Client: The target is a DUF2777 domain-containing protein: MKTYQTLSLHDYVNNRGITYQNEYDKGQLTIGGASLPAELIMNVQDPMIEGIPFQFIYQDQGDNIELEGQSLRFPPLEAEALHVVGCSSNGNLYEEISLLREGNVVCETRLSLTDVIEREPAFHDRAAYAFDYIHTVSGINHHLTSNLWLDSLTFSQKVVFDEIRFQDNPFMHIFAMTIQQSDH

The starting minibinder is: MSLKEKYSKKQLKAIENTMDFIFDVAERREDPDDVEWLIDFYFNKLTKEEKKEAYDIYFKKWLEKKKKQ

In silico complex, binder last:
């Protein structure tokens, strides 16, 4: 049986990419102020995608992480995979990420996220949430569909890390992350 | 106020990259209405005049990039 540990992004979210209907014009997933409907994500009890649990954050500082070259820090984690829910907002994008232990790089891997408006994955990611309408500053747009994507970063051996370091690419957005641990 | 006067060099490059993506998607889907919806999605805060300016500038550049392929 696979075990999972959701990672809390509470201290790290820096962008508002999902909005409730009564605040449809308050998002900034894109330069134009578009956002995704929060009701489809935040009203789901114990959200799971492909059997993988996730923790989504919604607070004053936001609901997602724009990559700005920052590090996320945790108590030491042992993982065989890292599962990331997110999207890109300036084309289909990828960036290298580094996992560190006590300041030393122990793994370098690639996060690849298909653009939010793509209908099919551009990489090895896959649809996590599908939306049949979008929030814009001028109203609710029912013509466009969109997706959040799931990228699974599988390690050849278990990795022990206490830090995840990103590149500076604010068009990539992480909404949730979960580590996969050994079957036991 | 033109796009060059309103946005930084970094922001203008991001606008160009997004417009290139929009034109690639519209070409792939063969649906001209998607261009308008995608521009509105990414650039909703731009005025109608600014959206036209972005289209005129970056469509020409996108066509030149496609001809070099």
């Amino acid at each position: 049986m696979k075990t999972y540990q959701t990672l809390s992004l509470h201290d790290y979210v820096n962008n508002r990419g999902i909005t409730y209907q009564n605040e449809y014009d308050k998002g900034q997933l894109t330069i134009g102020g578009a956002s995704l409907p929060a009701e489809l994500i935040m009203n789901v009890q114990d959200p799971m995608i492909e059997g993988i649990p996730f923790q989504f954050i919604y607070q004053d500082q936001g609901d997602n992480i724009e990559l700005e070259g920052q590090s996320l820090r945790f108590p030491p984690l042992e993982a065989e995979a890292l599962h990331v829910v997110g999207c890109s907002s300036n084309g289909n994008l990828y960036e290298e990420i580094s996992l560190l232990r006590e300041g030393n790089v122990v793994c370098e891997t690639r996060l690849s996220l298909t653009d939010v408006i793509e209908r099919e994955p551009a990489f090895h990611d896959r649809a996590a949430y599908a939306f049949d309408y979008i929030h814009t500053v001028s109203g609710i747009n029912h013509h466009l569909t969109s997706n959040l994507w799931l990228d699974s970063l599988t390690f050849s051996q278990k990795v022990v890390f206490d830090e995840i370091r990103f590149q500076d690419n604010p068009f990539m957005h992480i909404f949730a992350m979960t580590i996969q641990q050994s079957d036991h | 106020m033109s796009l060059k006067e309103k946005y930084s060099k970094k922001q203008l490059k991001a606008i160009e990259n997004t417009m290139d993506f929009i034109f690639d998607v519209a070409e792939r889907r063969e649906d001209p209405d998607d261009v308008e919806w995608l521009i509105d999605f990414y650039f909703n805060k731009l005025t109608k005049e600014e959206k036209k300016e972005a289209y005129d500038i970056y469509f020409k550049k996108w066509l030149e990039k496609k001809k070099k392929q």

Consultant: The structures and outcomes discussed here are a model's predictions, plausible but unconfirmed by measurement.

Client: What happens when the binder changes phenylalanine 21 to tryptophan, tyrosine 42 to tryptophan and lysine 45 to glutamine?

Consultant: This variant is predicted to bind more weakly than the start. It enlarges a ring in each of the first two helices and removes a charge from the following loop. Neither design has a reliable placement on the target, so contacts cannot explain the loss.

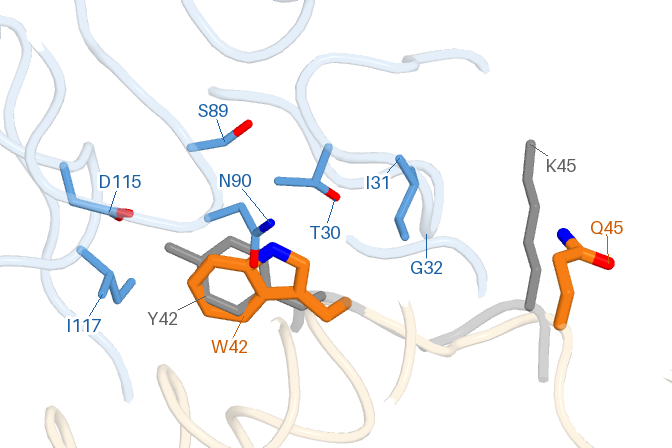
Tyrosine 42 to tryptophan and lysine 45 to glutamine, with old side chains gray, new ones orange, and target residues, including Ile31 and Asp115, blue. Here and below, any dashes link polar atoms that lie close in one sampled model; the text follows the consensus of the predictions, so the two can differ.

Client: What about arginine 28 to glutamate, in the first helix?

Consultant: The calculation disfavors it against the start. Reversing the charge may be the cause, but no dependable binding arrangement supports that reading.

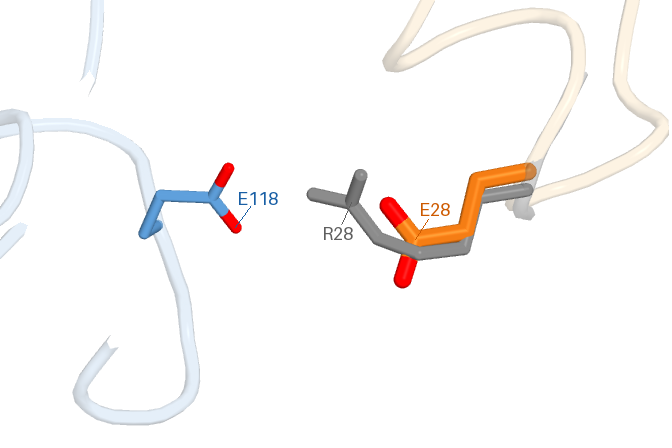
Arginine 28 to glutamate, with the target's Glu118.

Client: And arginine 28 to isoleucine?

Consultant: That is also a predicted loss, again with uncertain placement. Both acidic and hydrophobic replacements fall short, suggesting that arginine's positive charge or long reach is useful.

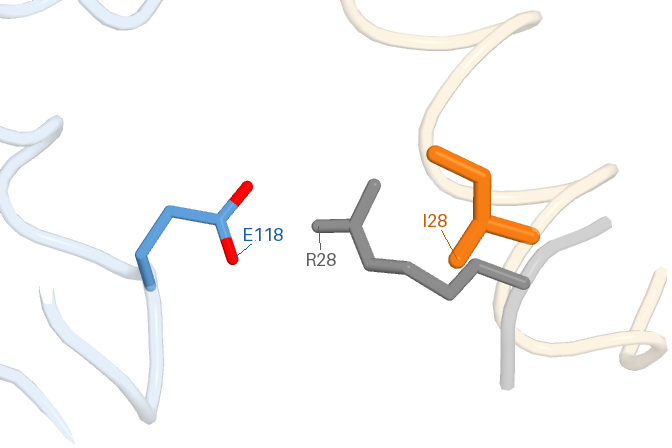
Arginine 28 to isoleucine, with the target's Glu118.

Client: How do arginine 29 to glutamine, tyrosine 42 to isoleucine and lysine 45 to histidine fare together?

Consultant: Weaker binding is predicted, so the start remains the best design so far. The first helix and the loop each lose a long basic side chain, and the second helix loses a ring. Their effects cannot be separated.

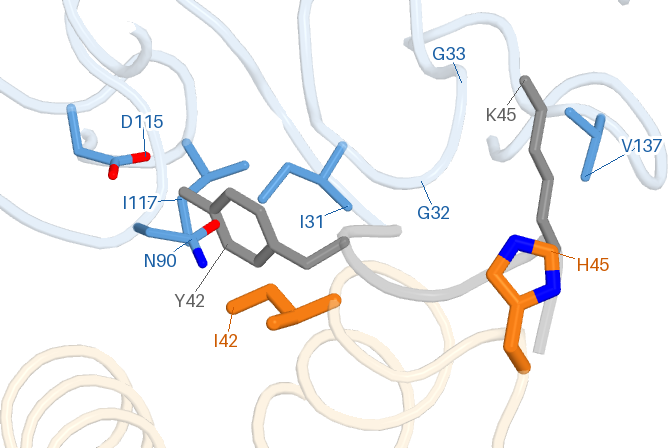
Tyrosine 42 to isoleucine and lysine 45 to histidine, with target residues including Ile31, Asp115 and Ile117.

Client: What does asparagine 44 to tryptophan do in the loop?

Consultant: Predicted binding is about the same, and Asn44 stays. Trading a small amide for a large ring leaves the binder's position unresolved.

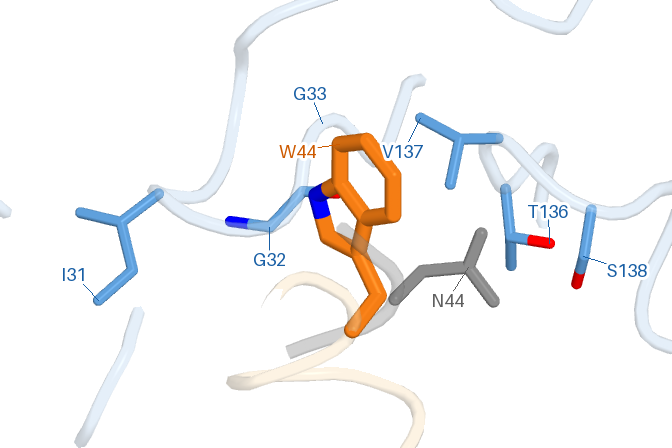
Asparagine 44 to tryptophan, with target residues including Gly32 and Val137.

Client: And leucine 38 to phenylalanine, in the second helix?

Consultant: It is disfavored by the calculation. Both side chains are hydrophobic, so the ring's size or shape may be responsible, though there are no trustworthy contacts to check.

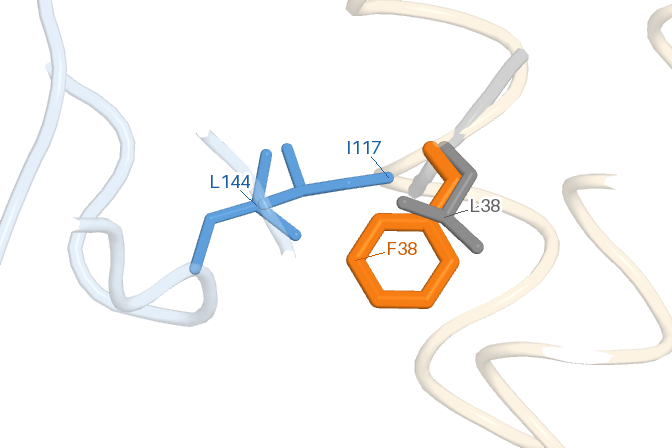
Leucine 38 to phenylalanine, with the target's Ile117 and Leu144.

Client: What about valine 25 to phenylalanine, in the first helix?

Consultant: The prediction is essentially unchanged. The extra hydrophobic surface does not settle the binder onto the target, and Val25 is kept.

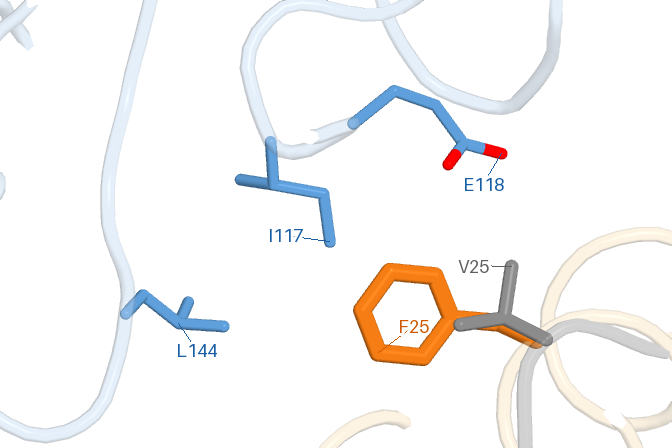
Valine 25 to phenylalanine, with the target's Ile117, Glu118 and Leu144.

Client: Suppose the binder changes asparagine 17 to histidine, phenylalanine 41 to tryptophan and tyrosine 42 to glutamine?

Consultant: That variant is predicted to bind more weakly than the start. The first helix gains a ring, while in the second one ring grows and its neighbor becomes an amide. No single replacement can be blamed.

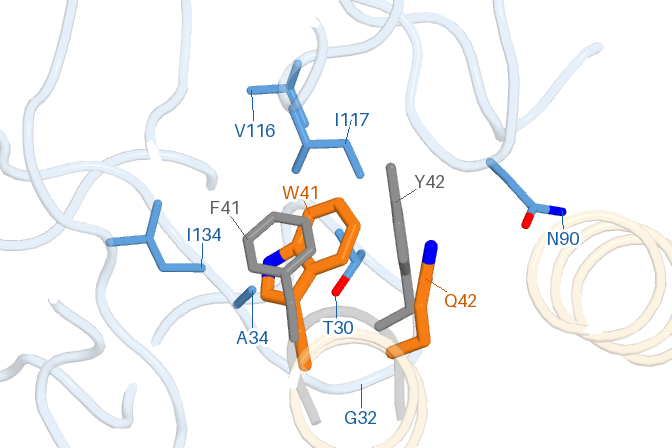
Phenylalanine 41 to tryptophan and tyrosine 42 to glutamine, with target residues including Thr30, Ile117 and Ile134.

Client: How does lysine 45 to serine compare?

Consultant: The calculation rates it about level with the start, which is retained. Placement stays uncertain, and simply shortening this loop side chain and removing its charge appears to do little.

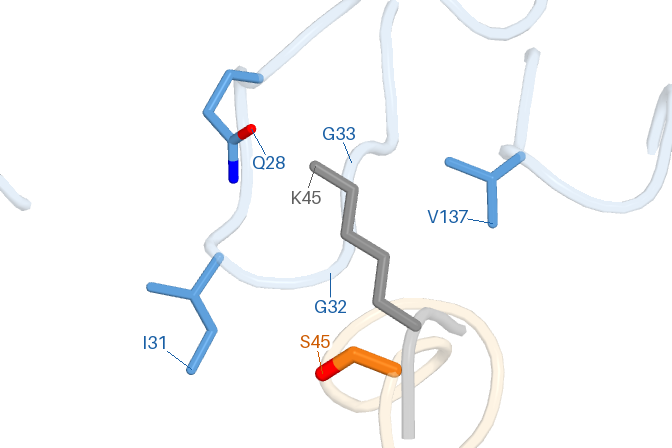
Lysine 45 to serine, with target residues including Ile31 and Gly32.

Client: What about asparagine 17 to valine, phenylalanine 21 to tyrosine and arginine 28 to serine?

Consultant: Together these first-helix replacements give a predicted loss. That fits the other variants lacking Arg28, but the branched valine or tyrosine's added hydroxyl could also contribute.

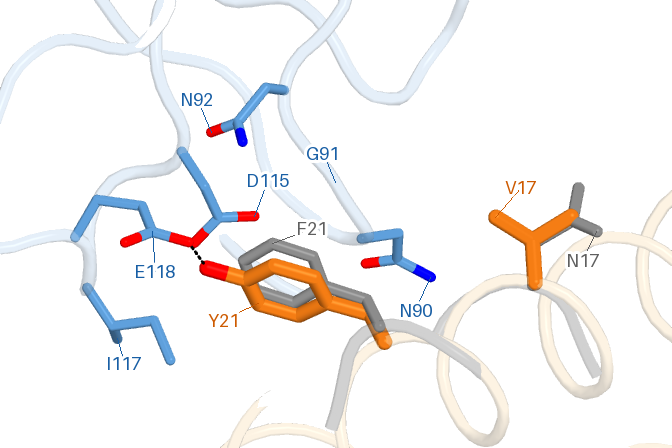
Phenylalanine 21 to tyrosine and asparagine 17 to valine, with target residues including Asn90, Gly91 and Asp115.

Client: And phenylalanine 41 to asparagine alone?

Consultant: Binding is expected to weaken, so the start still stands. The second helix gives up a broad hydrophobic surface, a plausible cost, although neither design offers reliable contacts.

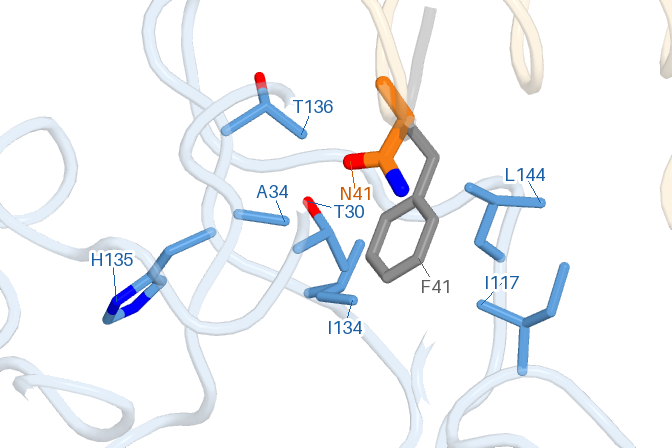
Phenylalanine 41 to asparagine, with target residues including Ala34, Ile134 and Leu144.

Client: What does lysine 45 to tryptophan do?

Consultant: It brings a large predicted gain and becomes the best design so far. The binder now takes a well-defined position, with Trp45 resting against the target's Ile31. Since serine makes little difference here, the benefit probably comes from covering that hydrophobic side chain with a ring, more than from removing the charge.

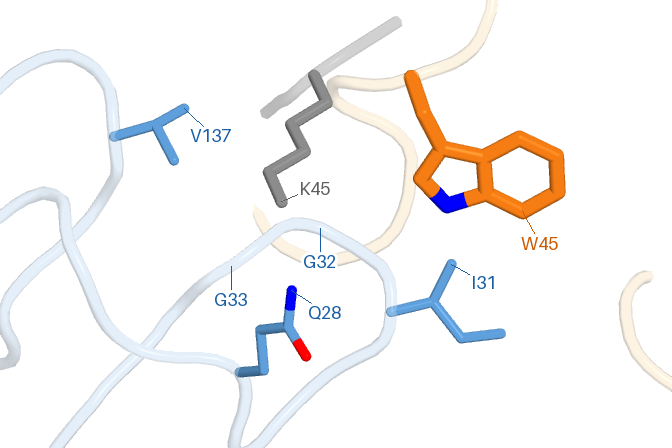
Lysine 45 to tryptophan, with target residues including Ile31 and Gly32.

Client: From there, what about tryptophan 45 to phenylalanine?

Consultant: This variant is predicted to bind more tightly still, and Phe45 is carried forward. It keeps the contact with the target's Ile31, while the binder's Asp34 gains a hydrogen bond to the target's His143. The smaller ring may cover Ile31 adequately while letting the second helix sit better.

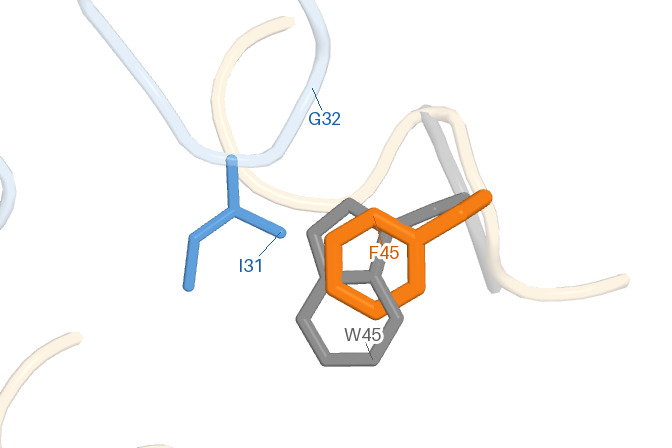
Tryptophan 45 to phenylalanine, with the target's Ile31 and Gly32.

Client: How about phenylalanine 21 to arginine, arginine 28 to leucine and asparagine 44 to aspartate?

Consultant: The calculation strongly disfavors this variant, and its placement becomes uncertain. In the best design so far, Phe21 lies against the target's Asn90, Gly91, Asp115, Ile117 and Glu118. The binder's Arg28 forms a salt bridge with that glutamate, and its Asn44 hydrogen-bonds to the target backbone at Gly32. The replacements remove the ring, the charge and the amide donor behind those contacts, so any of them could matter.

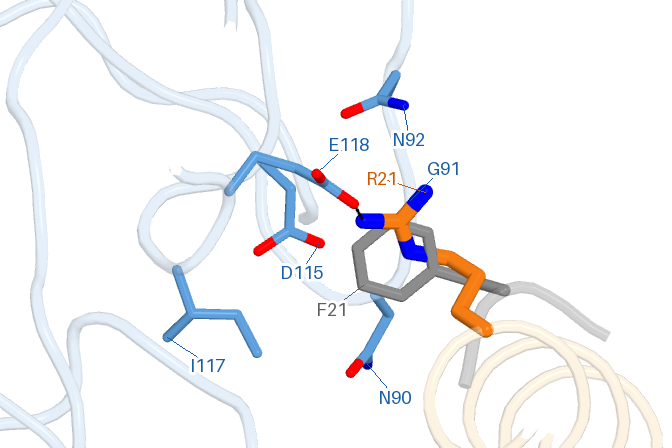
Phenylalanine 21 to arginine, with target residues including Asn90, Asp115 and Ile117.

Client: And asparagine 44 to proline?

Consultant: That is a large predicted loss, so Asn44 stays. Proline touches the target's Gly32 and Val137 but cannot donate the hydrogen bond to Gly32. Elsewhere, the binder's Thr18 and Asp34 lose their hydrogen bonds to the target's Asn90 and His143, respectively. New packing against the target's Phe171, Ile117 and Ile31 does not compensate. Proline's rigid ring may reshape the loop and shift the whole interface.

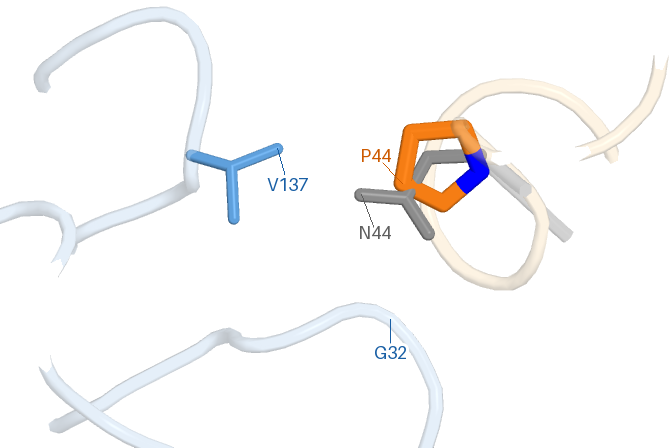
Asparagine 44 to proline, with the target's Gly32 and Val137.

Client: What happens with arginine 28 to leucine, aspartate 34 to serine and phenylalanine 45 to isoleucine?

Consultant: Much weaker binding is predicted, with no dependable placement, and none is kept. The original side chains supply the salt bridge to the target's Glu118, the hydrogen bond to its His143 and the ring against its Ile31. Because all change together, this does not show whether isoleucine alone could serve at position 45.

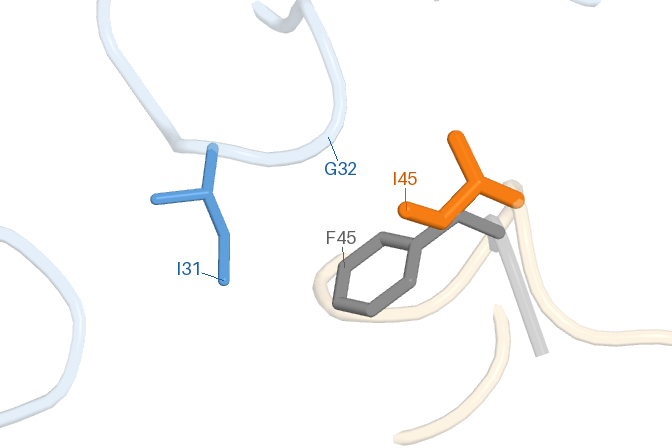
Phenylalanine 45 to isoleucine, with the target's Ile31 and Gly32.

Client: What about alanine 14 to isoleucine, aspartate 34 to leucine and tryptophan 37 to glutamate?

Consultant: The calculation favors this variant, making it the best design so far. In the first helix, Ile14 reaches the target's Phe171, whereas alanine has no consistent contact. In the second, Leu34 gives up the hydrogen bond to the target's His143 and only grazes it and Leu144. The binder's Glu37 now hydrogen-bonds to that histidine and lies against both residues, whereas Trp37 only leans on the histidine. The binder's Tyr42 also trades a hydrogen bond to the target's Asn90 backbone for packing against its Ile117. The added hydrophobic contact and the relocated acid may both help, but neither is isolated.

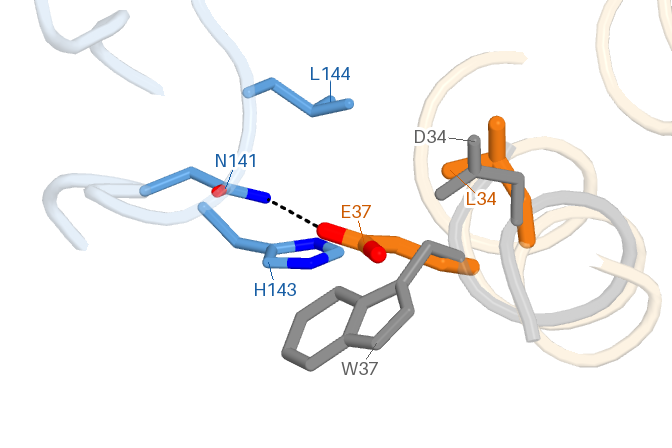
Tryptophan 37 to glutamate and aspartate 34 to leucine, with the target's Asn141, His143 and Leu144.

Client: And phenylalanine 41 to tyrosine?

Consultant: It is predicted to bind far more weakly, so Phe41 stays. Either ring sits among the target's Thr30, Ala34, Ile117, Ile134, Thr136 and Leu144. Tyrosine's hydroxyl gains no hydrogen bond to the target in this largely nonpolar pocket, so burying it is probably costly. The binder's Phe21, Leu38 and Tyr42 also lose packing against the target's Asn90, Ile117 and Ser89, respectively, although its Phe43 and Asn44 gain contacts.

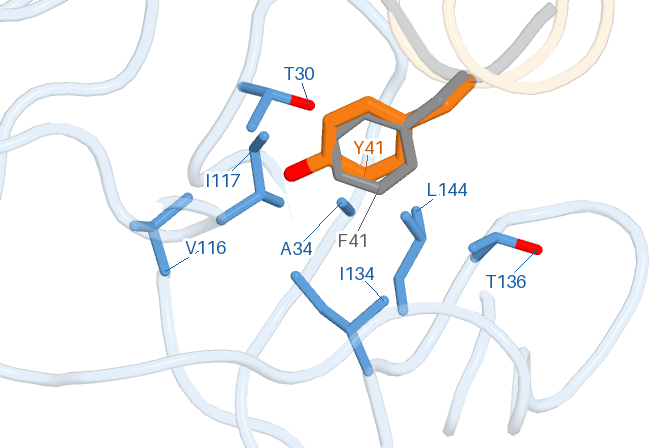
Phenylalanine 41 to tyrosine, with target residues including Ala34, Ile117, Ile134 and Leu144.

Client: Which design comes out best overall?

Consultant: The one carrying Ile14, Leu34, Glu37 and Phe45. It has a confidently modelled interface and is predicted to bind far more tightly than the start. Its sequence is: MSLKEKYSKKQLKIIENTMDFIFDVAERREDPDLVEELIDFYFNFLTKEEKKEAYDIYFKKWLEKKKKQ

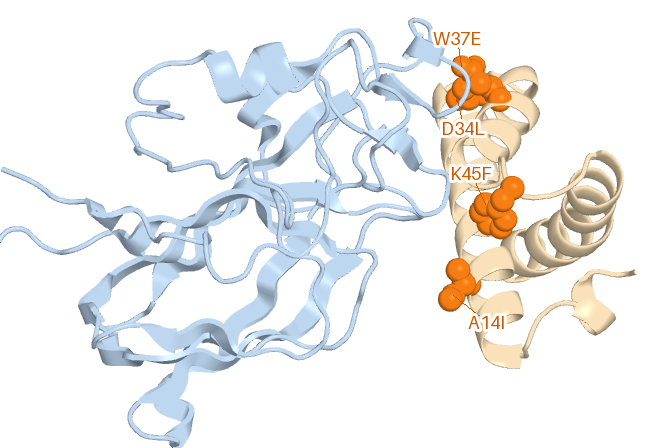
The whole complex, with the target pale blue, the binder pale orange and side chains that differ from the start as orange spheres.

Client: What does this target want from a binder?

Consultant: The predictions favor an aromatic ring at binder position 45 against the target's Ile31, with phenylalanine ahead of tryptophan, and another phenylalanine at 41 in the nonpolar pocket. The binder's Phe21, Val25, Leu38 and Tyr42 gather hydrophobic surface around the target's Ile117, and its Ile14 extends the packing to the target's Phe171.

Around this core, the favored design pairs the target's Glu118 with a positive side chain at 28, its Gly32 backbone with an amide at 44, and its His143 with an acid at 37. The binder's Thr18, Arg29 and Tyr42 add hydrogen bonds to the target's Asn90, Ile117 backbone and Asp115, respectively. Ile14, Leu34 and Glu37 are supported only as a group.

The predictions argue against polar groups at 41 and proline at 44 and, with less structural support, against removing the positive charge at 28 or placing phenylalanine at 38.